The target was the regulatory protein TetR from Frankiaceae.

Target sequence: MGTLADVSGGVQTGSLRDDLVAWLNTVRRHSIQTLSGRIMPRLLAEKEDHPDLFETYRRQVMVPARDRVGMLLRDGIVSGELCPDIDIEMIIDMLIGSVAYWQYTGHSRDVSGSRVTGVVDTVLRGIRRRSGPGAAGVSATG

Starting nanobody (numbered sequentially, with no antibody scheme): QVQLQESGGGLVQAGGSLRLSCAASGSGSRLYADGWYRQAPGKQREFVAISNSRSGNYAGSVKGRFTISRDNAKNTVYLQMNSLEPEDTAVYYCNVYIGSRQYWGQGTQVTVSA

Computed backbone of the complex, before any changes:
């Protein structure tokens, strides 16, 4: 039965990976399906010409999205899943930037969910906490 | 502009206790998360403790001896350090998150004598 489904409800899944994928898919859908998301690169380029419009977009769209994923990443550090020395602002930029770059360069206006999953998995492989000998990669085979 | 003021460091005998404080001032935004890191001479900075409003995590070397806490009314983060050992000697840095932005203190020296 479908209960109150909220884009913020991904925190309750208990899986950081699934929560990040759901969040990045929300970013992807926004970039494709809304006028504000589609013109965001121009809005950034023209922010000096329209400072009030840029500030409204920043406050209403950019900050909440960044705060949400920042909370997910910080909670991953607290739980012990992620390395505690990661640069969360940089990781957020990598995640959002992957969607924005594809949108901006026109490779595909229909960025697939499998690309989102690939970006999240790639980033997580770089920031997950390692334990034991396997983290050193000593036993890697060709 | 956010400013962090650390205090509470100093010299203490092994087995003793100290409480570090880190007061955030400026923008008026509430703290989301906070942490403590330390750097001993000649070593890399290492993780000590981190928390959000619900739970915390500690480095294995300090678990059971150190407790992170905060007072939201004062926008202040604390690290209670008990059963101190000479190996705990280091400069301790607080780290806070306000929204997605990370801020670091300038450090406070803790010296534990044998």

All structures and binding outcomes here were computational predictions, and none was measured.

## Mutant 1: I50K, R101S

The binder's I50, in CDR2, lay against target I77 and V78, while R101, in CDR3, formed a salt bridge with target E89. With I50K and R101S on the binder, predicted binding was far down against the starting baseline. No reliable pose emerged. A charged lysine probably suited that hydrophobic patch poorly, though the two changes weren't separated.

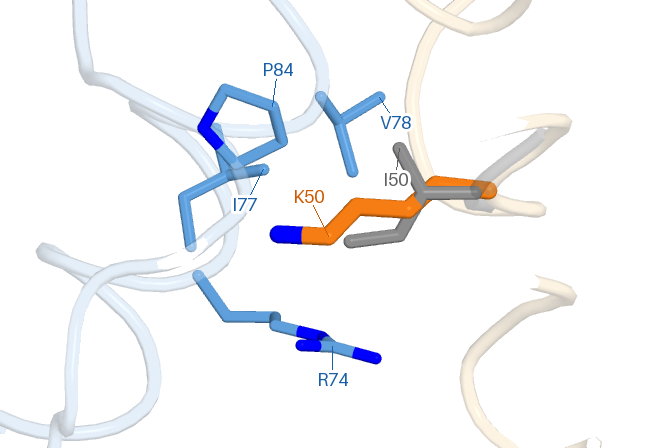
I50K overlaid on the earlier pose near target R74, I77, V78 and P84, with the old side chain gray, the new one orange and target residues blue. Each close-up shows one of several predicted models, with close polar atoms joined by dashes; the text goes by what most predictions agree on, which may be fewer bonds.

## Mutant 2: A33W, G56I, N57Y, Q102Y

A33 in CDR1 rested on target R74, G56 grazed target V78, N57 packed against that valine, and Q102's backbone hydrogen-bonded to target E89. In this variant, predicted recognition was much poorer. The binder couldn't be placed with confidence, perhaps because four larger side chains crowded a close fit.

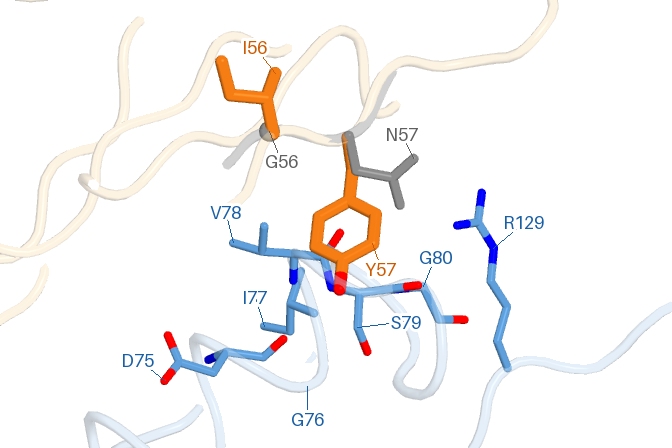
N57Y and G56I overlaid on the earlier pose near target I77, V78 and G80.

## Mutant 3: I50N, N52H

I50 covered target I77 and V78, while N52 touched the same valine and hydrogen-bonded to target D75. The binder with both changes was expected to bind far less avidly than the baseline. Its pose was uncertain, but it plausibly lost both hydrophobic cover and a well-placed hydrogen bond.

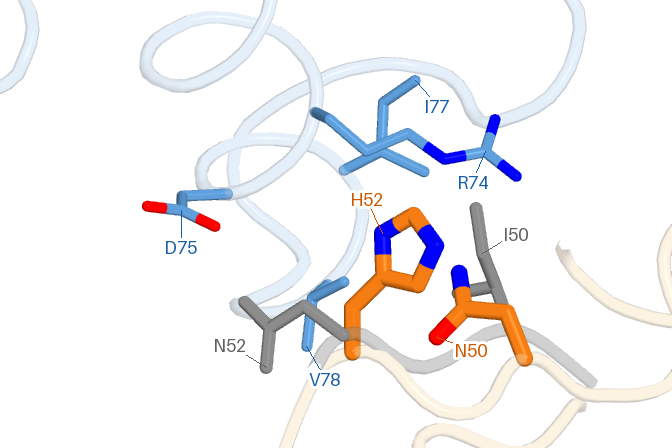
N52H and I50N overlaid on the earlier pose near target D75, I77 and V78.

## Mutant 4: D34R, R101L

D34 in CDR1 had no consistent target contact, and R101 paired with target E89. Introducing D34R and R101L lowered predicted binding and left no dependable pose. The charge reversal may have disturbed CDR1, or leucine may have been a poor trade for the salt bridge.

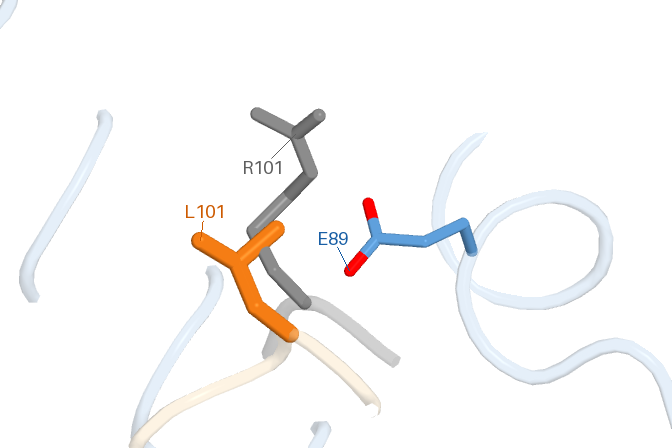
R101L with target E89.

## Mutant 5: G35L, I50T

G35 in CDR1 made no lasting contact, whereas I50 sat on target I77 and V78. With these changes, computed binding was down against the baseline, and the pose was unresolved. Threonine offers less hydrophobic surface than isoleucine, and leucine might not have fitted in glycine's place.

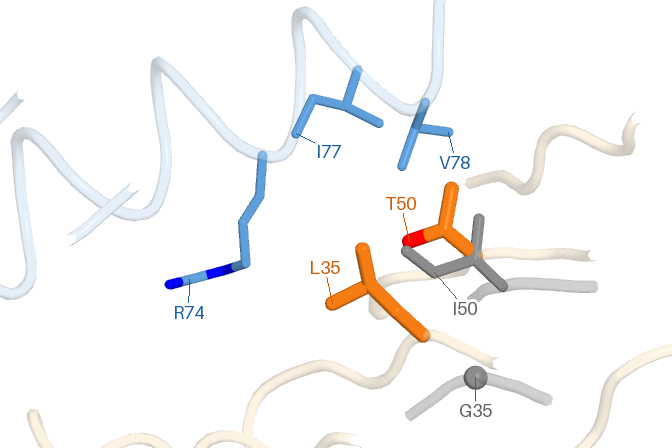
I50T and G35L with target R74, I77 and V78.

## Mutant 6: R54Y, Y97F, S100I, R101L

R54 in CDR2 formed a salt bridge with target D75. In CDR3, Y97 lay against target R74 and I88, S100 brushed target R66, D67, E89 and I92, and R101 paired with target E89. Modelled recognition was much poorer in this variant, with no trustworthy pose. Removing both salt bridges was a plausible cause, though no change could be blamed individually.

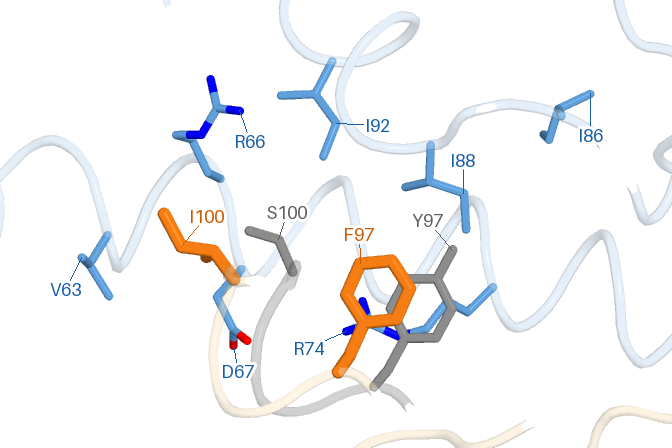
S100I and Y97F with target R66, D67, R74 and I88.

## Mutant 7: S55M

S55 in CDR2 only skimmed target V78. The binder with S55M was expected to bind less avidly than the baseline. No clear pose resulted, and so faint a contact didn't explain the loss. The loop may have preferred a small polar residue.

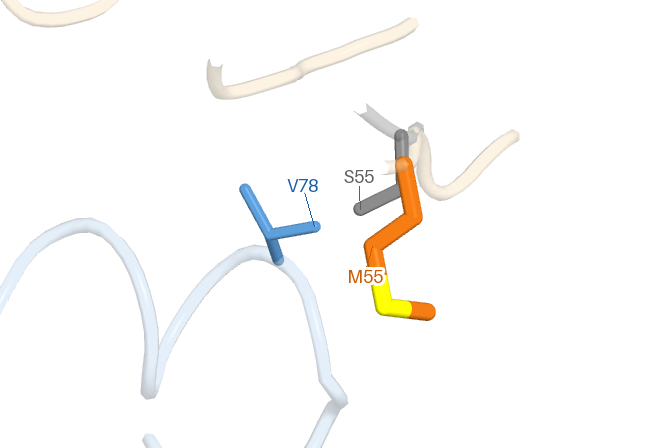
S55M with target V78.

## Mutant 8: G99S

G99 in CDR3 made glancing contact with target D67. Introducing G99S raised predicted binding, and this became the baseline. Serine only brushed target V63 and D67. Elsewhere, binder Y97 gained contact with target G70, and binder Y32 lost its hydrogen bond to the backbone of target M71. Being less flexible than glycine, serine may have helped by steadying CDR3.

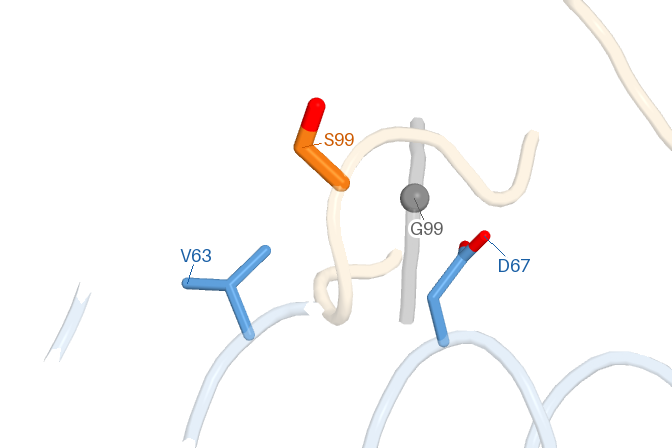
G99S with target V63 and D67.

## Mutant 9: R54S, N95Q

R54 paired with target D75, and N95 in CDR3 hydrogen-bonded to target R74. With R54S and N95Q on the binder, predicted binding was down against the G99S baseline. Glutamine kept the hydrogen bond, but serine found no steady partner, making the lost salt bridge the likelier cause.

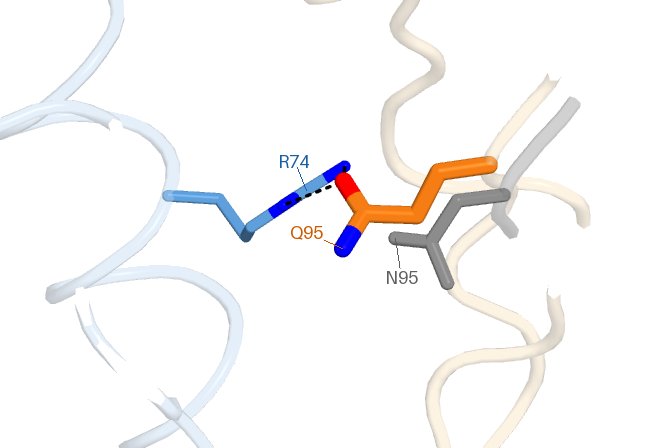
N95Q with target R74.

## Mutant 10: N52T, R54G, S55G, S100G

N52 and R54 held target D75, N52 and more faintly S55 touched target V78, and S100 now rested on target V63 and R66. In this variant, computed recognition was much poorer, and the pose was unreliable. Replacing two of the aspartate's partners probably hurt, and adjacent glycines may have loosened CDR2.

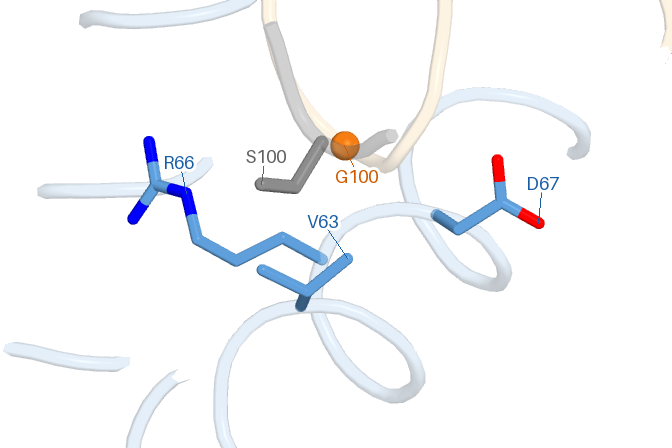
S100G with target V63, R66 and D67.

## Mutant 11: R54Y, S100D

R54 supplied the salt bridge to target D75, and S100 lay against target V63 and R66. This binder was expected to bind less avidly than the baseline. D100 kept that packing and added a salt bridge to target R58, and binder I50 reached target R74, but Y54 made no stable contact. The gains apparently couldn't make up for losing R54.

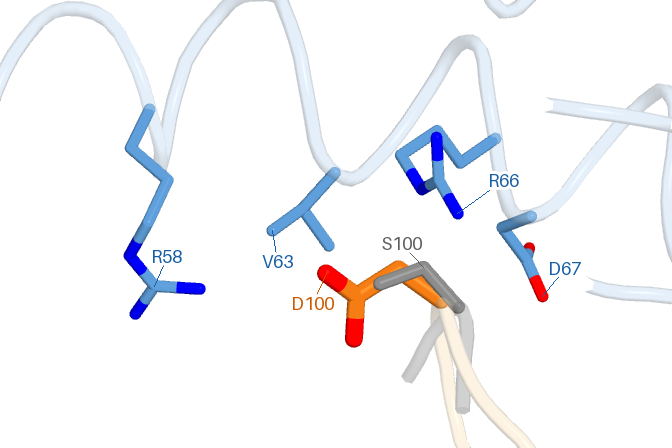
S100D with target R58, V63, R66 and D67.

## Mutant 12: N52Y, Q102R

N52 contacted target D75 and V78, while Q102 in CDR3 bonded through its backbone to target E89. Introducing both changes sharply lowered predicted binding, leaving no credible pose. A backbone bond can often survive a new side chain, so the bulky tyrosine was the stronger suspect.

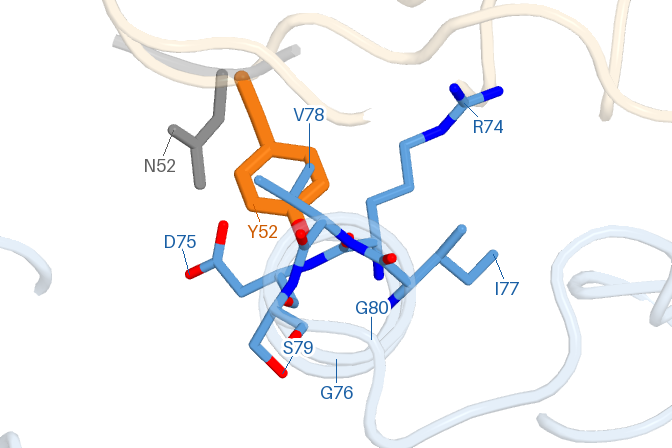
N52Y overlaid on the earlier pose near target R74, D75 and V78.

## Mutant 13: N52V, S100D

N52 hydrogen-bonded to target D75 and touched V78, and S100 sat on target V63 and R66. With these changes, modelled binding was far down against the baseline, and placement was uncertain. Valine's side chain cannot hydrogen-bond, which likely mattered, although S100D may have contributed.

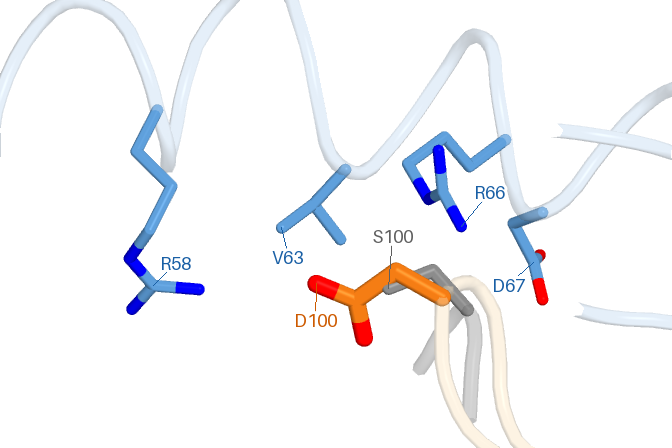
S100D overlaid on the earlier pose near target R58, V63, R66 and D67.

## Mutant 14: Y32W, S51P, S55T, N95G

Y32 in CDR1 packed against target M71 and D75 and hydrogen-bonded to the latter. S51 and S55 grazed target V78, and N95 bonded to target R74. Predicted recognition was much poorer in this variant, with no settled pose. Both hydrogen bonds were probably lost, and proline may have distorted CDR2.

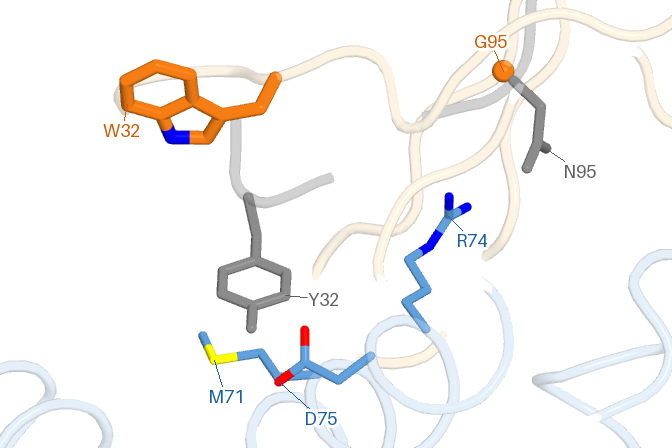
Y32W and N95G overlaid on the earlier pose near target M71, R74 and D75.

## Mutant 15: S51R, N52T, R54E, S55E

N52 and R54 engaged target D75, while target V78 met N52 and, lightly, S51 and S55. The binder with all four changes was expected to bind far less avidly than the baseline. It had no convincing pose, but two glutamates near the target's aspartate would likely have replaced attraction with repulsion.

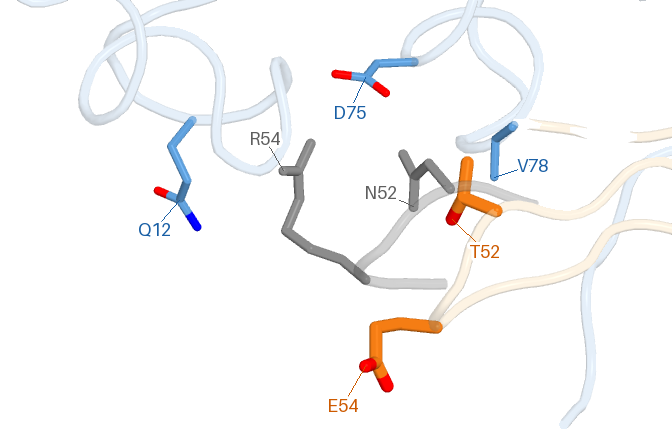
N52T and R54E with target Q12, D75 and V78.

## Mutant 16: N57H, S99D

N57 hydrogen-bonded to the backbone of target I77 and lay against V78, while S99 brushed target V63 and D67. Introducing N57H and S99D greatly lowered predicted binding. Histidine kept the packing without the hydrogen bond, D99 sat near the like-charged target D67, and binder R54 lost its salt bridge. Repulsion and lost bonds apparently outweighed new contacts from I50 to target R74 and from S100 to target D67.

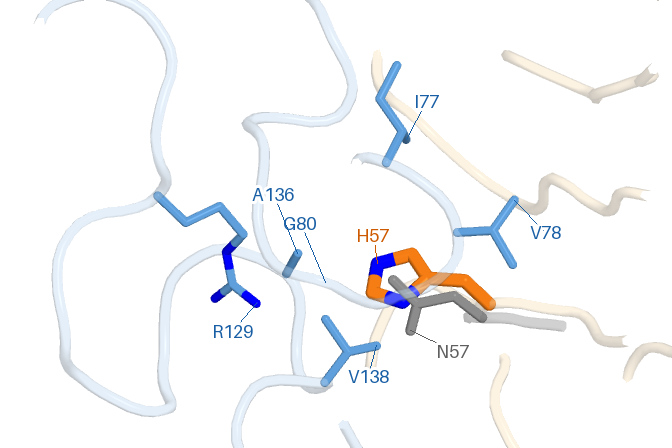
N57H with target I77, V78 and G80.

## Mutant 17: G56T, Y97F, S100G, R101F

G56 skimmed target V78. Y97 touched target G70, R74 and I88 and hydrogen-bonded to the backbone of target R66. S100 rested on target V63 and R66, and R101 paired with target E89. With these four changes, predicted binding was up, and all joined G99S in the baseline.

T56 still only skimmed the valine, but F97 lay across target D67, G70 and R74, G100's backbone hydrogen-bonded to target R66 and D67, and F101 packed against target R66. Glycine may have let the loop settle closer, flanked by two aromatic rings. No single change could be credited, but the salt bridge to target E89 was dispensable in this setting.

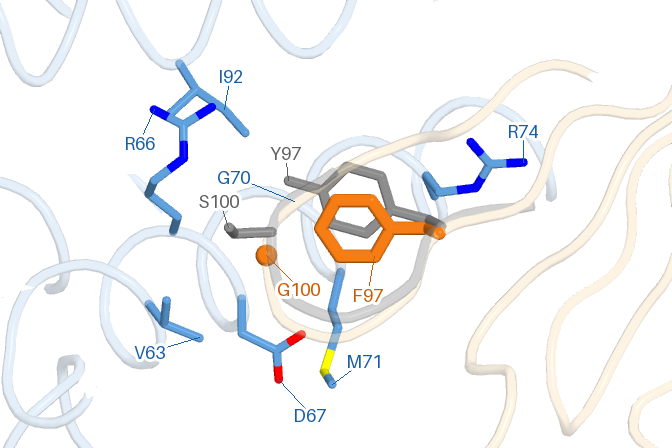
Y97F and S100G with target R66, D67, G70 and R74.

## Mutant 18: A33S, S53R

A33 rested on target R74, and S53 in CDR2 had no regular target contact. In this variant, predicted recognition was better, and both changes were kept. S33 retained the packing and added side-chain and backbone hydrogen bonds to target R74, while binder F97 gained contact with target M71. R53 found no steady partner, so serine was the likelier contributor, though it wasn't tested alone.

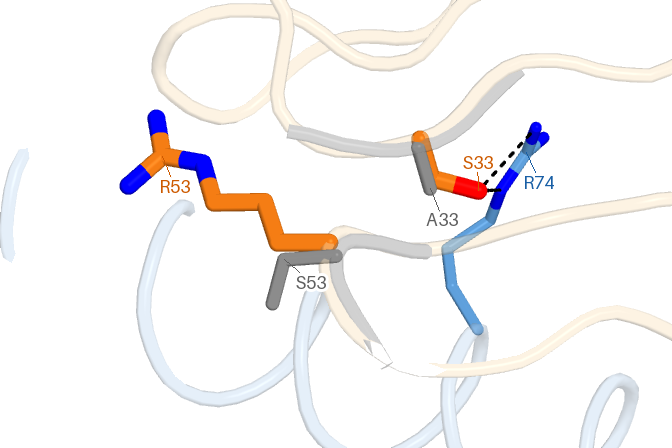
A33S and S53R with target R74.

## What this target wanted

The best design was mutant 18, carrying A33S, S53R, G56T, Y97F, G99S, S100G and R101F. It was predicted to bind far better than the starting nanobody, with a confidently modelled interface.

Final sequence: QVQLQESGGGLVQAGGSLRLSCAASGSGSRLYSDGWYRQAPGKQREFVAISNRRSTNYAGSVKGRFTISRDNAKNTVYLQMNSLEPEDTAVYYCNVFISGFQYWGQGTQVTVSA

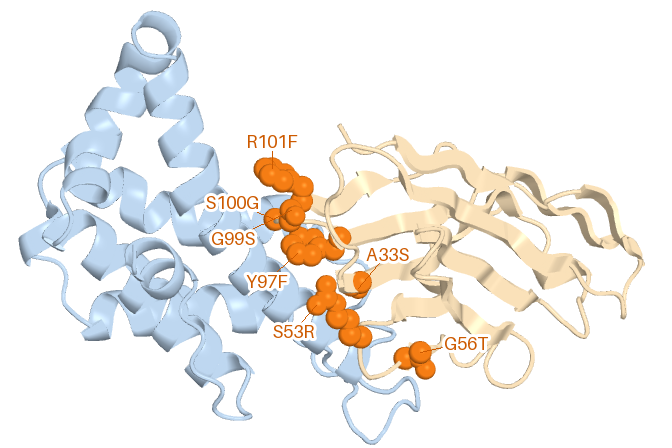
The final complex, with the target pale blue, the binder pale orange and side chains that differ from the start as orange spheres.

The predictions favored polar partners around target R74 and D75. Binder S33, N95 and Q102 hydrogen-bonded to the arginine, while Y32, N52 and the positively charged R54 held the aspartate. Next to these, target I77 and V78 suited a hydrophobic I50 and a compact, hydrogen-bonding N57. The binder's framework residues Y37 and F47 contacted target P84 but were never varied.

In CDR3, the predictions favored small, uncharged residues at 99 and 100 between phenylalanines at 97 and 101, fitted along the target helix from R66 to R74. Y97F and S100G also appeared in mutants that fared badly, so the support was for the combination.

The predictions argued against replacing binder I50, N52 or R54, since every mutant that did so lost ground, although always alongside other changes. They also disfavored methionine at 55 and, less directly, added bulk at 33 or 57 and acidic side chains facing target D67 or D75.